# Fitting a helical minibinder to a cupin protein

The target is a cupin domain-containing protein from Actinopolymorpha, and the binder is a 73-residue minibinder. Every structure and effect described here comes from a prediction model, with no experimental measurement of binding.

Target sequence: MSVFVTRIEEVAADENDRRTIWRLLNSSTVPDLTTANAGIVSYRPRPEGAPPAELGGAHDFPEFYYVVSGKGVVAGPDGEATISEGDSFLIQAGTPHSIWSTADEPVTTFYVALRGR

Starting binder: SDIEVDDDQFAAIALAFRKYHAADPGLSNEKKARLVARDFEKKFGIPAEEMYPSVLRLVRSFARAQARREARQ

Folding the sequences together gives this model.
């Protein structure tokens, strides 16, 4: 089969306090897919009074993002950038980062992680 | 709290869940999570007891997703 469709309502959510990930296209949904992963991530707002954002771990591959809805911030070692619906951004391999919503609603993104292996 | 998994680890858990669900759909989520956590330890080396709470959370999420797929049929 050469065309694969994944329905987000049929995919298990991977949720914690900060975000929910729906991993839509990966080796568990597309047999033998090793070159990329793709999905949807919704990032929740930071609680009022939260300490300054700590940067998360870095990946050894780049991730491309498209903002599906909402608005927020992406933070890296060199500072923060605002993001909103329709924006695209790149997190290069090896870059610690953190993402959160700046509104009451989550910021929702579509991501592609380029594994290249 | 729960141990986060990367994409490869998540895919392994997803595939193991589907295997055990297909073999016995009537197994409880707790029993499936024990089996999946043992498979995970064999593959990634993290003790199954340490992973079990995180695996159980994901197994519950997979079970809900499976039920949604079955309701569409």
């Amino acid at each position: 089969m050469s065309v694969f469709v994944t329905r987000i309502e049929e995919v298990a959510a991977d949720e914690n306090d900060r975000r929910t990930i729906w991993r839509l296209l990966n080796s568990s949904t597309v047999p033998d897919l090793t070159t990329a992963n793709a999905g949807i991530v919704s990032y929740r707002p930071r609680p009022e009074g939260a300490p300054p954002a700590e940067l998360g771990g870095a990946h050894d591959f780049p991730e491309f993002y498209y903002v599906v809805s909402g608005k927020g911030v992406v933070a890296g070692p060199d500072g923060e950038a605002t993001i909103s619906e329709g924006d695209s951004f790149l997190i290069q391999a090896g870059t610690p980062h953190s993402i959160w919503s700046t509104a009451d609603e989550p910021v929702t993104t579509f991501y592609v992680a380029l594994r290249g292996r | 709290s729960d141990i986060e998994v990367d994409d490869d680890q998540f895919a392994a858990i997803a595939l193991a869940f589907r295997k055990y669900h297909a073999a016995d759909p009537g197994l409880s989520n707790e029993k499936k999570a024990r089996l999946v956590a043992r498979d995970f330890e064999k593959k990634f080396g993290i003790p199954a007891e340490e992973m079990y709470p995180s695996v159980l959370r994901l197994v519950r999420s997979f079970a809900r997703a499976q039920a949604r797929r079955e309701a569409r049929q």

The binder meets the target with two helices and a loop. In the loop, its E4 hydrogen-bonds to target N16 and forms a salt bridge with target R19. On helix 1, D7 engages target R23 and N37, D8 pairs with target R115, and F10 lies against target D14 and R23. The binder's L15 and R18 reach target S28.

Helix 3 runs along the target from E9 to E15. The binder's R57 forms a salt bridge with target D14, while L58, F62 and A65 supply nonpolar contact. Binder residues R57, S61, R68 and R69 hydrogen-bond to the target backbone, and R72 sits by target R7 and E10.

Swaps always refer to binder residues. Each mutant is compared with its parent, the best design up to that point.

## F10W + R18D

F10W + R18D leaves predicted affinity about the same. The larger indole of W10 keeps the contacts with target D14 and R23 and also reaches target A12. However, D18 loses the hydrogen bond to the target's S28 backbone, and binder L58 leaves target D14. Gains and losses may cancel, and the parent stays.

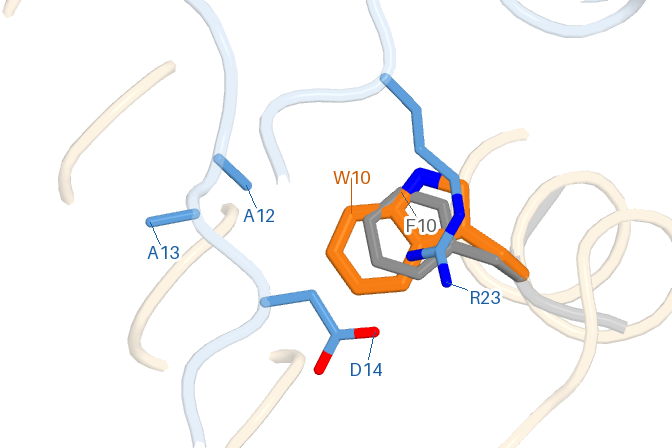
F10W near target A12, D14 and R23, with the old side chain gray, the new one orange and target residues blue. Each close-up shows one of several predicted models, with close polar atoms joined by dashes; some don't hold up in repeat predictions, and the text doesn't count them.

## D7L + R18N

With D7L + R18N, predicted affinity falls sharply. The model cannot place this mutant reliably, so there are no new contacts to read. Leucine cannot replace the salt bridge from binder D7 to target R23. That is the likelier problem, since position 18 has just given up its hydrogen bond with no net cost.

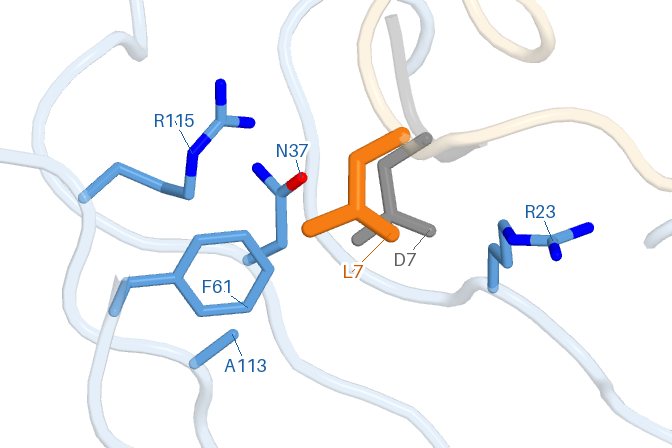
D7L beside target R23, N37 and R115.

## F10Y + F40Y

F10Y + F40Y is predicted to bind better and becomes the parent. Y10 rests on target R23 but no longer on D14, and position 40, in helix 2, has no lasting target contact before or after. Nearby, binder V5 gains a backbone hydrogen bond to target R23, and binder D6 a salt bridge to target R115. A better-seated loop may explain the gain, though neither tyrosine can be credited alone.

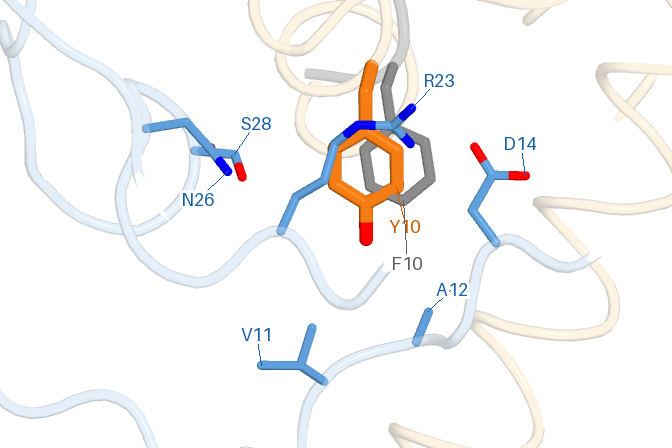
F10Y with target D14, R23 and neighboring residues.

## A11Y + R69Y

A11Y + R69Y is predicted to weaken binding greatly, and no dependable pose emerges. In the parent, the small A11 fits against the target's N26, S27 and S28 loop, where a tyrosine probably lacks room. The other swap removes an arginine that hydrogen-bonds to the backbone of target E10, so both could contribute.

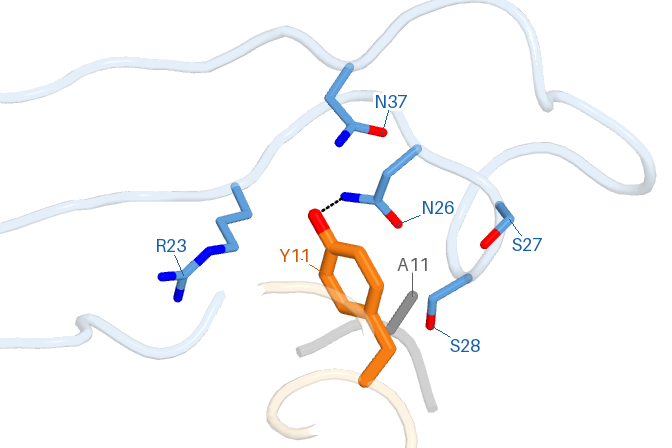
A11Y beside target N26, S27 and S28.

## A16S + R18E

Predicted affinity rises with A16S + R18E, and this mutant becomes the parent. Position 16 makes no consistent target contact as either residue, and E18 gives up the arginine's hold on target S28. The contacts do not explain the improvement, but they suggest that this hydrogen bond is dispensable.

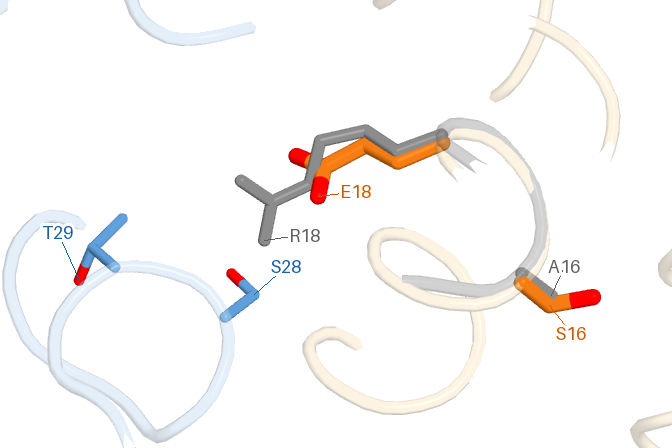
R18E and A16S near target S28 and T29.

## D6F + D7E

D6F + D7E is predicted to bind much worse. F6 loses the salt bridge to target R115 and finds no replacement. E7 keeps the aspartate's salt bridge to target R23 and hydrogen bond to target Y111, although binder E4 and D8 lose links to target N16 and R117. The missing charge at position 6 is a plausible cause, and the longer acid at 7 may also disturb its neighbors.

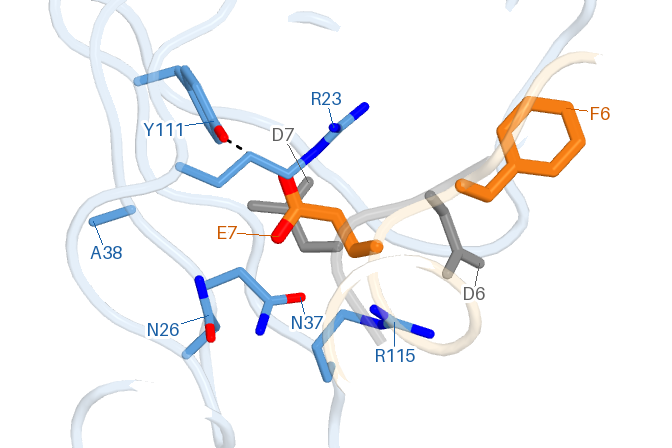
D7E and D6F among target R23, N37, Y111 and R115.

## D6E + L58M

Predicted affinity is lower for D6E + L58M. E6 keeps the negative charge but contacts target H59 and F61 instead of R115, while M58 loses the leucine's contact with target D14. Side-chain length may therefore matter as well as charge at position 6, though the two losses cannot be separated.

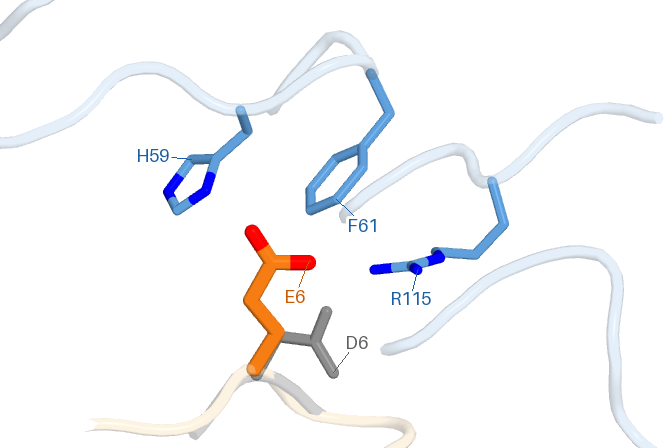
D6E with target H59, F61 and R115.

## E4K + L15Q

E4K + L15Q brings a steep fall in predicted affinity, and the binder's placement becomes uncertain. The parent's E4 pairs with the target's R18 and R19, which would be expected to repel a lysine. Glutamine also puts a polar group where binder L15 lay against target S28.

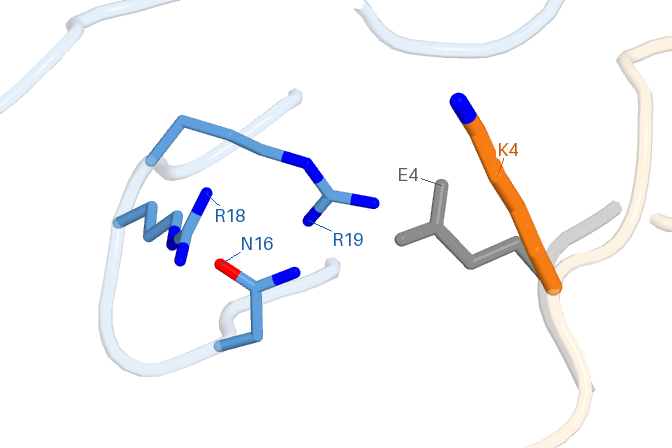
E4K near target N16, R18 and R19.

## V5R + A11R

V5R + A11R is predicted to weaken binding. The pose shifts: R5 loses the backbone hydrogen bond to target R23 and only grazes target G57, while R11 keeps just a faint contact with target S27. Binder E4 and D6 lose their original partners. Bulk at position 11 again looks unhelpful, and extra positive charge probably suits this arginine-rich surface poorly.

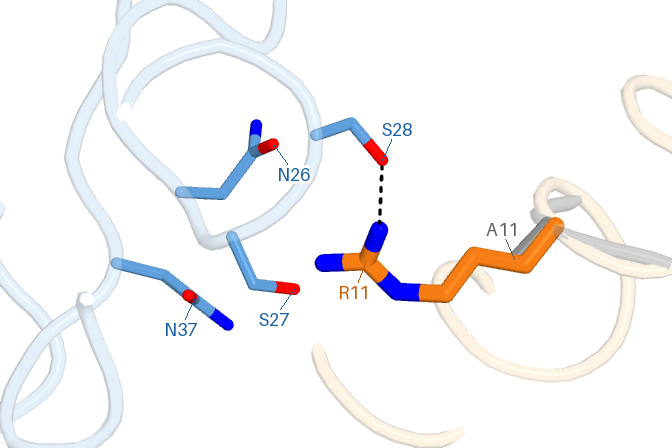
A11R near target N26, S27 and S28, with the old binder laid onto the new pose.

## E4I + D6N

Predicted affinity is far lower with E4I + D6N. Neither new residue holds a target contact, so the links from these positions to target N16, R18, R19 and R115 disappear. Asparagine is close to aspartate in shape but neutral, which suggests that the charge helps hold position 6 against the target.

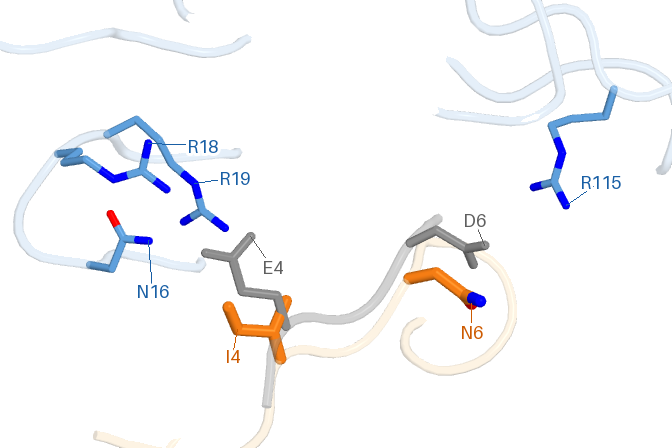
E4I and D6N with target N16, R18, R19 and R115.

## D8T + A14P

D8T + A14P is predicted to bind far worse. T8 touches target F61 and R115 but cannot form the aspartate's salt bridges to target R115 and R117. P14 sits more firmly against target S28, yet proline lacks the backbone NH that a helix needs. Lost charge and a distorted helix 1 could each explain why binder V5 and D6 also lose their links.

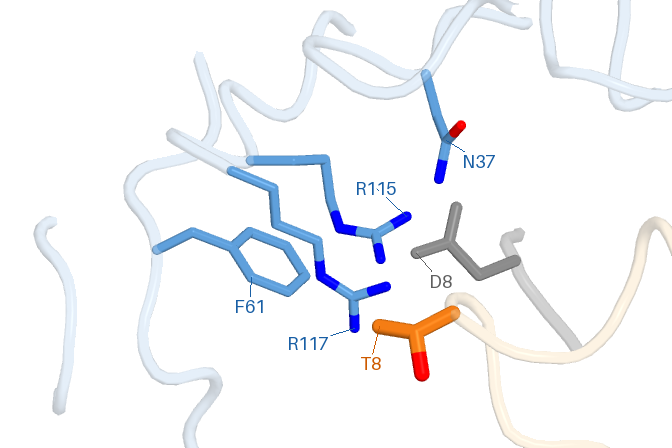
D8T beside target F61, R115 and R117.

## R57F + A65S

With R57F + A65S, predicted affinity falls a long way. F57 only brushes the target, losing the salt bridge to its D14 and the hydrogen bond to its E15 backbone. S65 still touches target A12, as the alanine did. The larger change is at 57, where phenylalanine offers no polar group, but the serine may share the cost.

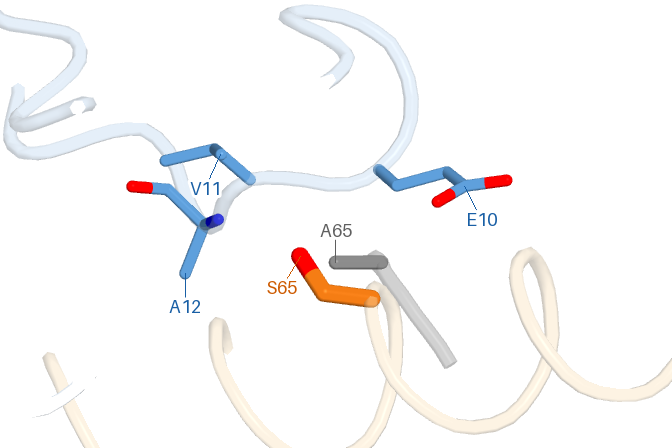
A65S next to target E10, V11 and A12.

## Y10E + L15I

Y10E + L15I is predicted to bind worse. The binder's new E10 forms a salt bridge with target R23 but also lies close to target D14, so repulsion may offset the attraction. I15 still meets target S28, while binder A11 loses touch with target S27 and S28. An added salt bridge is evidently no guarantee of a better prediction.

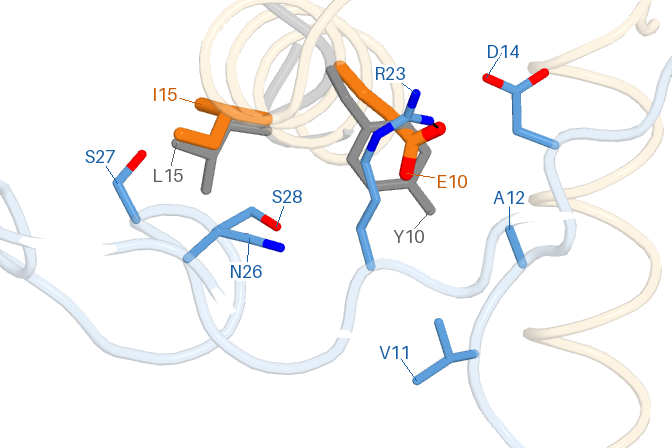
Y10E and L15I with target D14, R23 and S28.

## R57Y + F62L

R57Y + F62L is predicted to strengthen binding, and both swaps pass into the new parent. Y57 trades the salt bridge for close contact with target D14 and keeps a hydrogen bond to the target's E15 backbone. L62 covers target A12 as the phenylalanine did, and binder A65 gains contact with target V11. The contrast with F57 suggests that the hydrogen bond matters more than the charge, although each ring came with a different second swap.

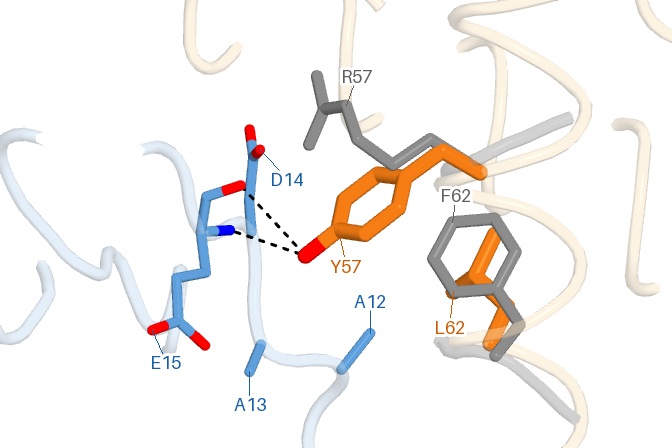
R57Y and F62L along target A12, A13, D14 and E15.

## E18K + R68L

Predicted affinity falls with E18K + R68L. K18 restores a hydrogen bond to the target's S28 backbone, but L68 loses the arginine's bond to the backbone of target E9 and hardly reaches that residue. Since position 18 has done well without its bond, the loss at 68 is the more likely cause.

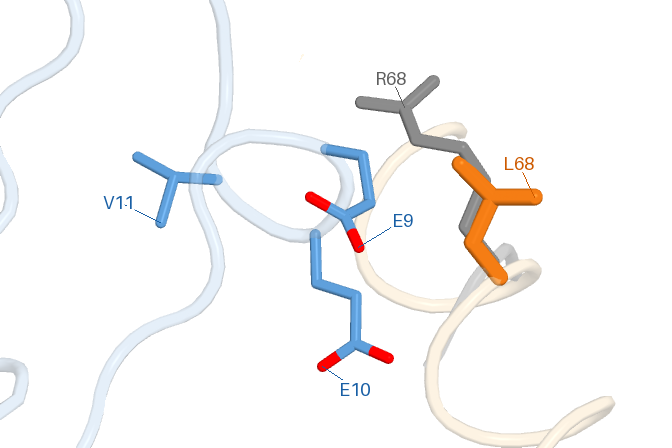
R68L beside target E9, E10 and V11.

## A14T + L15H

A14T + L15H is predicted to weaken binding substantially. Neither new side chain stays on target S28, which the alanine grazed and the leucine rested against. Binder E4 and D6 also lose their salt bridges, so these bulkier or more polar residues may unseat helix 1 and the loop before it.

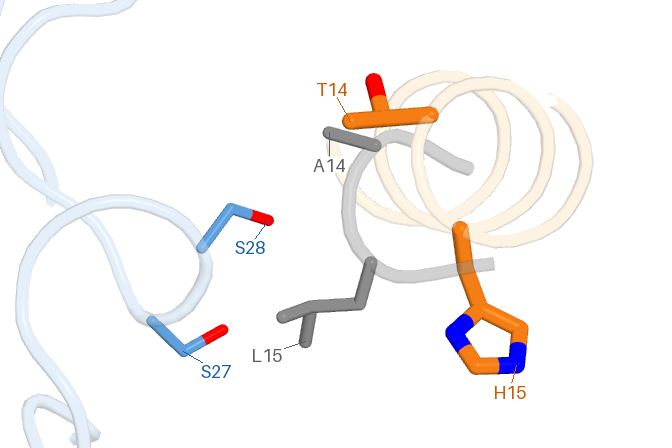
L15H and A14T near target S27 and S28.

## D7I + E18F

Predicted affinity is much lower for D7I + E18F, which yields no trustworthy pose. The parent's E18 scarcely meets the target, whereas its D7 engages target R23, N37 and Y111. As with leucine, a nonpolar residue at 7 probably leaves those polar groups without a partner, though position 18 changes in both mutants.

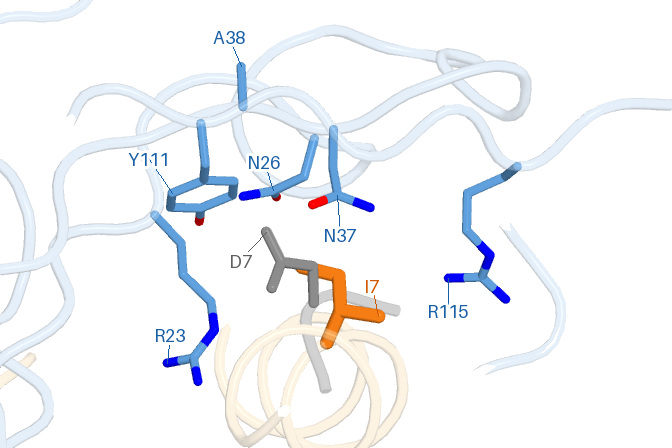
D7I among target R23, N37 and Y111.

## E4Y + S61L

E4Y + S61L is predicted to bind worse. Y4 leaves target N16 and R19 for H59. L61 touches target D14 but loses the serine's hydrogen bond to the target's A13 backbone, and binder L58 and L62 lose their contacts. The new nonpolar contacts apparently fail to repay the polar ones they replace.

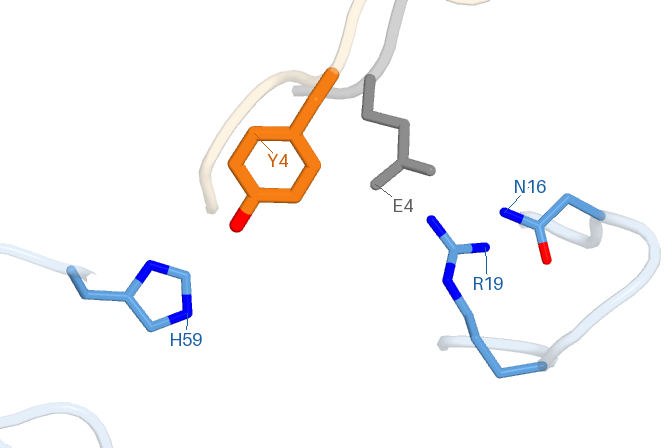
E4Y with target N16, R19 and H59.

## Y10W + L58I

Predicted affinity is lower with Y10W + L58I, so the parent stays. W10 again spans target A12, D14 and R23, while I58 loses the leucine's contact with target D14. That contact also vanished with the earlier tryptophan and with M58, so either swap could be responsible.

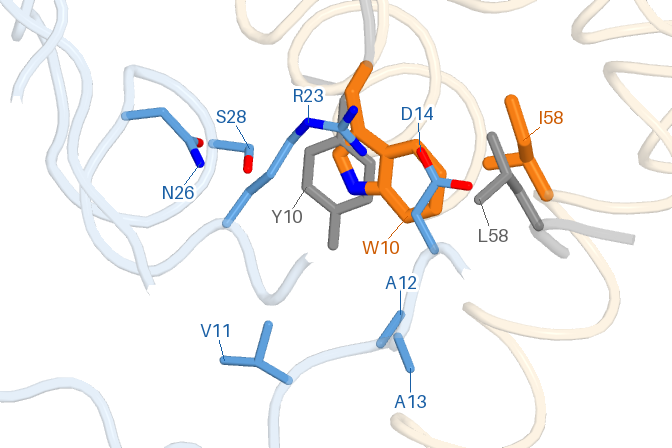
Y10W and L58I near target A12, D14 and R23.

## The resulting design

The best design carries F10Y + A16S + R18E + F40Y + R57Y + F62L. It is predicted to bind far better than the start, with a confidently modelled interface.

Final binder: SDIEVDDDQYAAIALSFEKYHAADPGLSNEKKARLVARDYEKKFGIPAEEMYPSVLYLVRSLARAQARREARQ

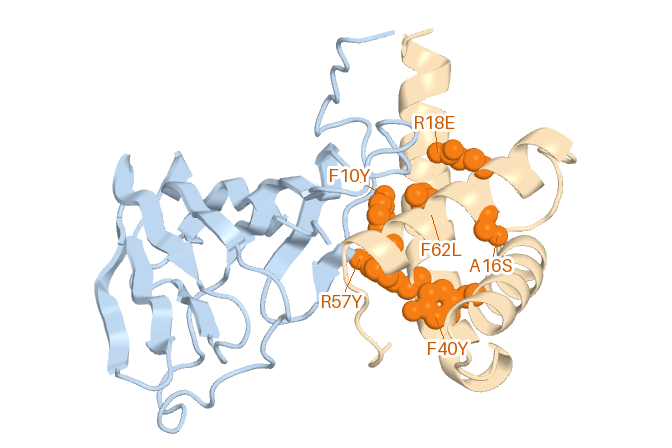
The final complex, with the target pale blue, the binder pale orange and the side chains that differ from the start as orange spheres.

## What this target wants

Because the swaps come in pairs, preferences at single positions remain inferences. The predictions favor an acidic stretch on the binder facing the target's arginines: E4 for target R19, D7 for target R23, and D6 and D8 for target R115. Even lengthening D6 or D7 to glutamate accompanies lower predicted affinity.

Further along helix 1, they favor tyrosine at 10 against target R23, small alanines at 11 and 14, and leucine at 15 against target S28. Position 18 needs no hydrogen bond to the target.

On helix 3, the favored pattern combines side chains that can hydrogen-bond to the target backbone (Y57, S61, R68 and R69) with modest nonpolar ones (L58, L62 and A65) lying over target V11, A12 and D14.

The predictions argue against neutralizing or reversing the binder's acidic stretch, adding bulk at 11, placing proline at 14 or polar groups at 15, and trading helix 3's hydrogen bonds for purely nonpolar contact.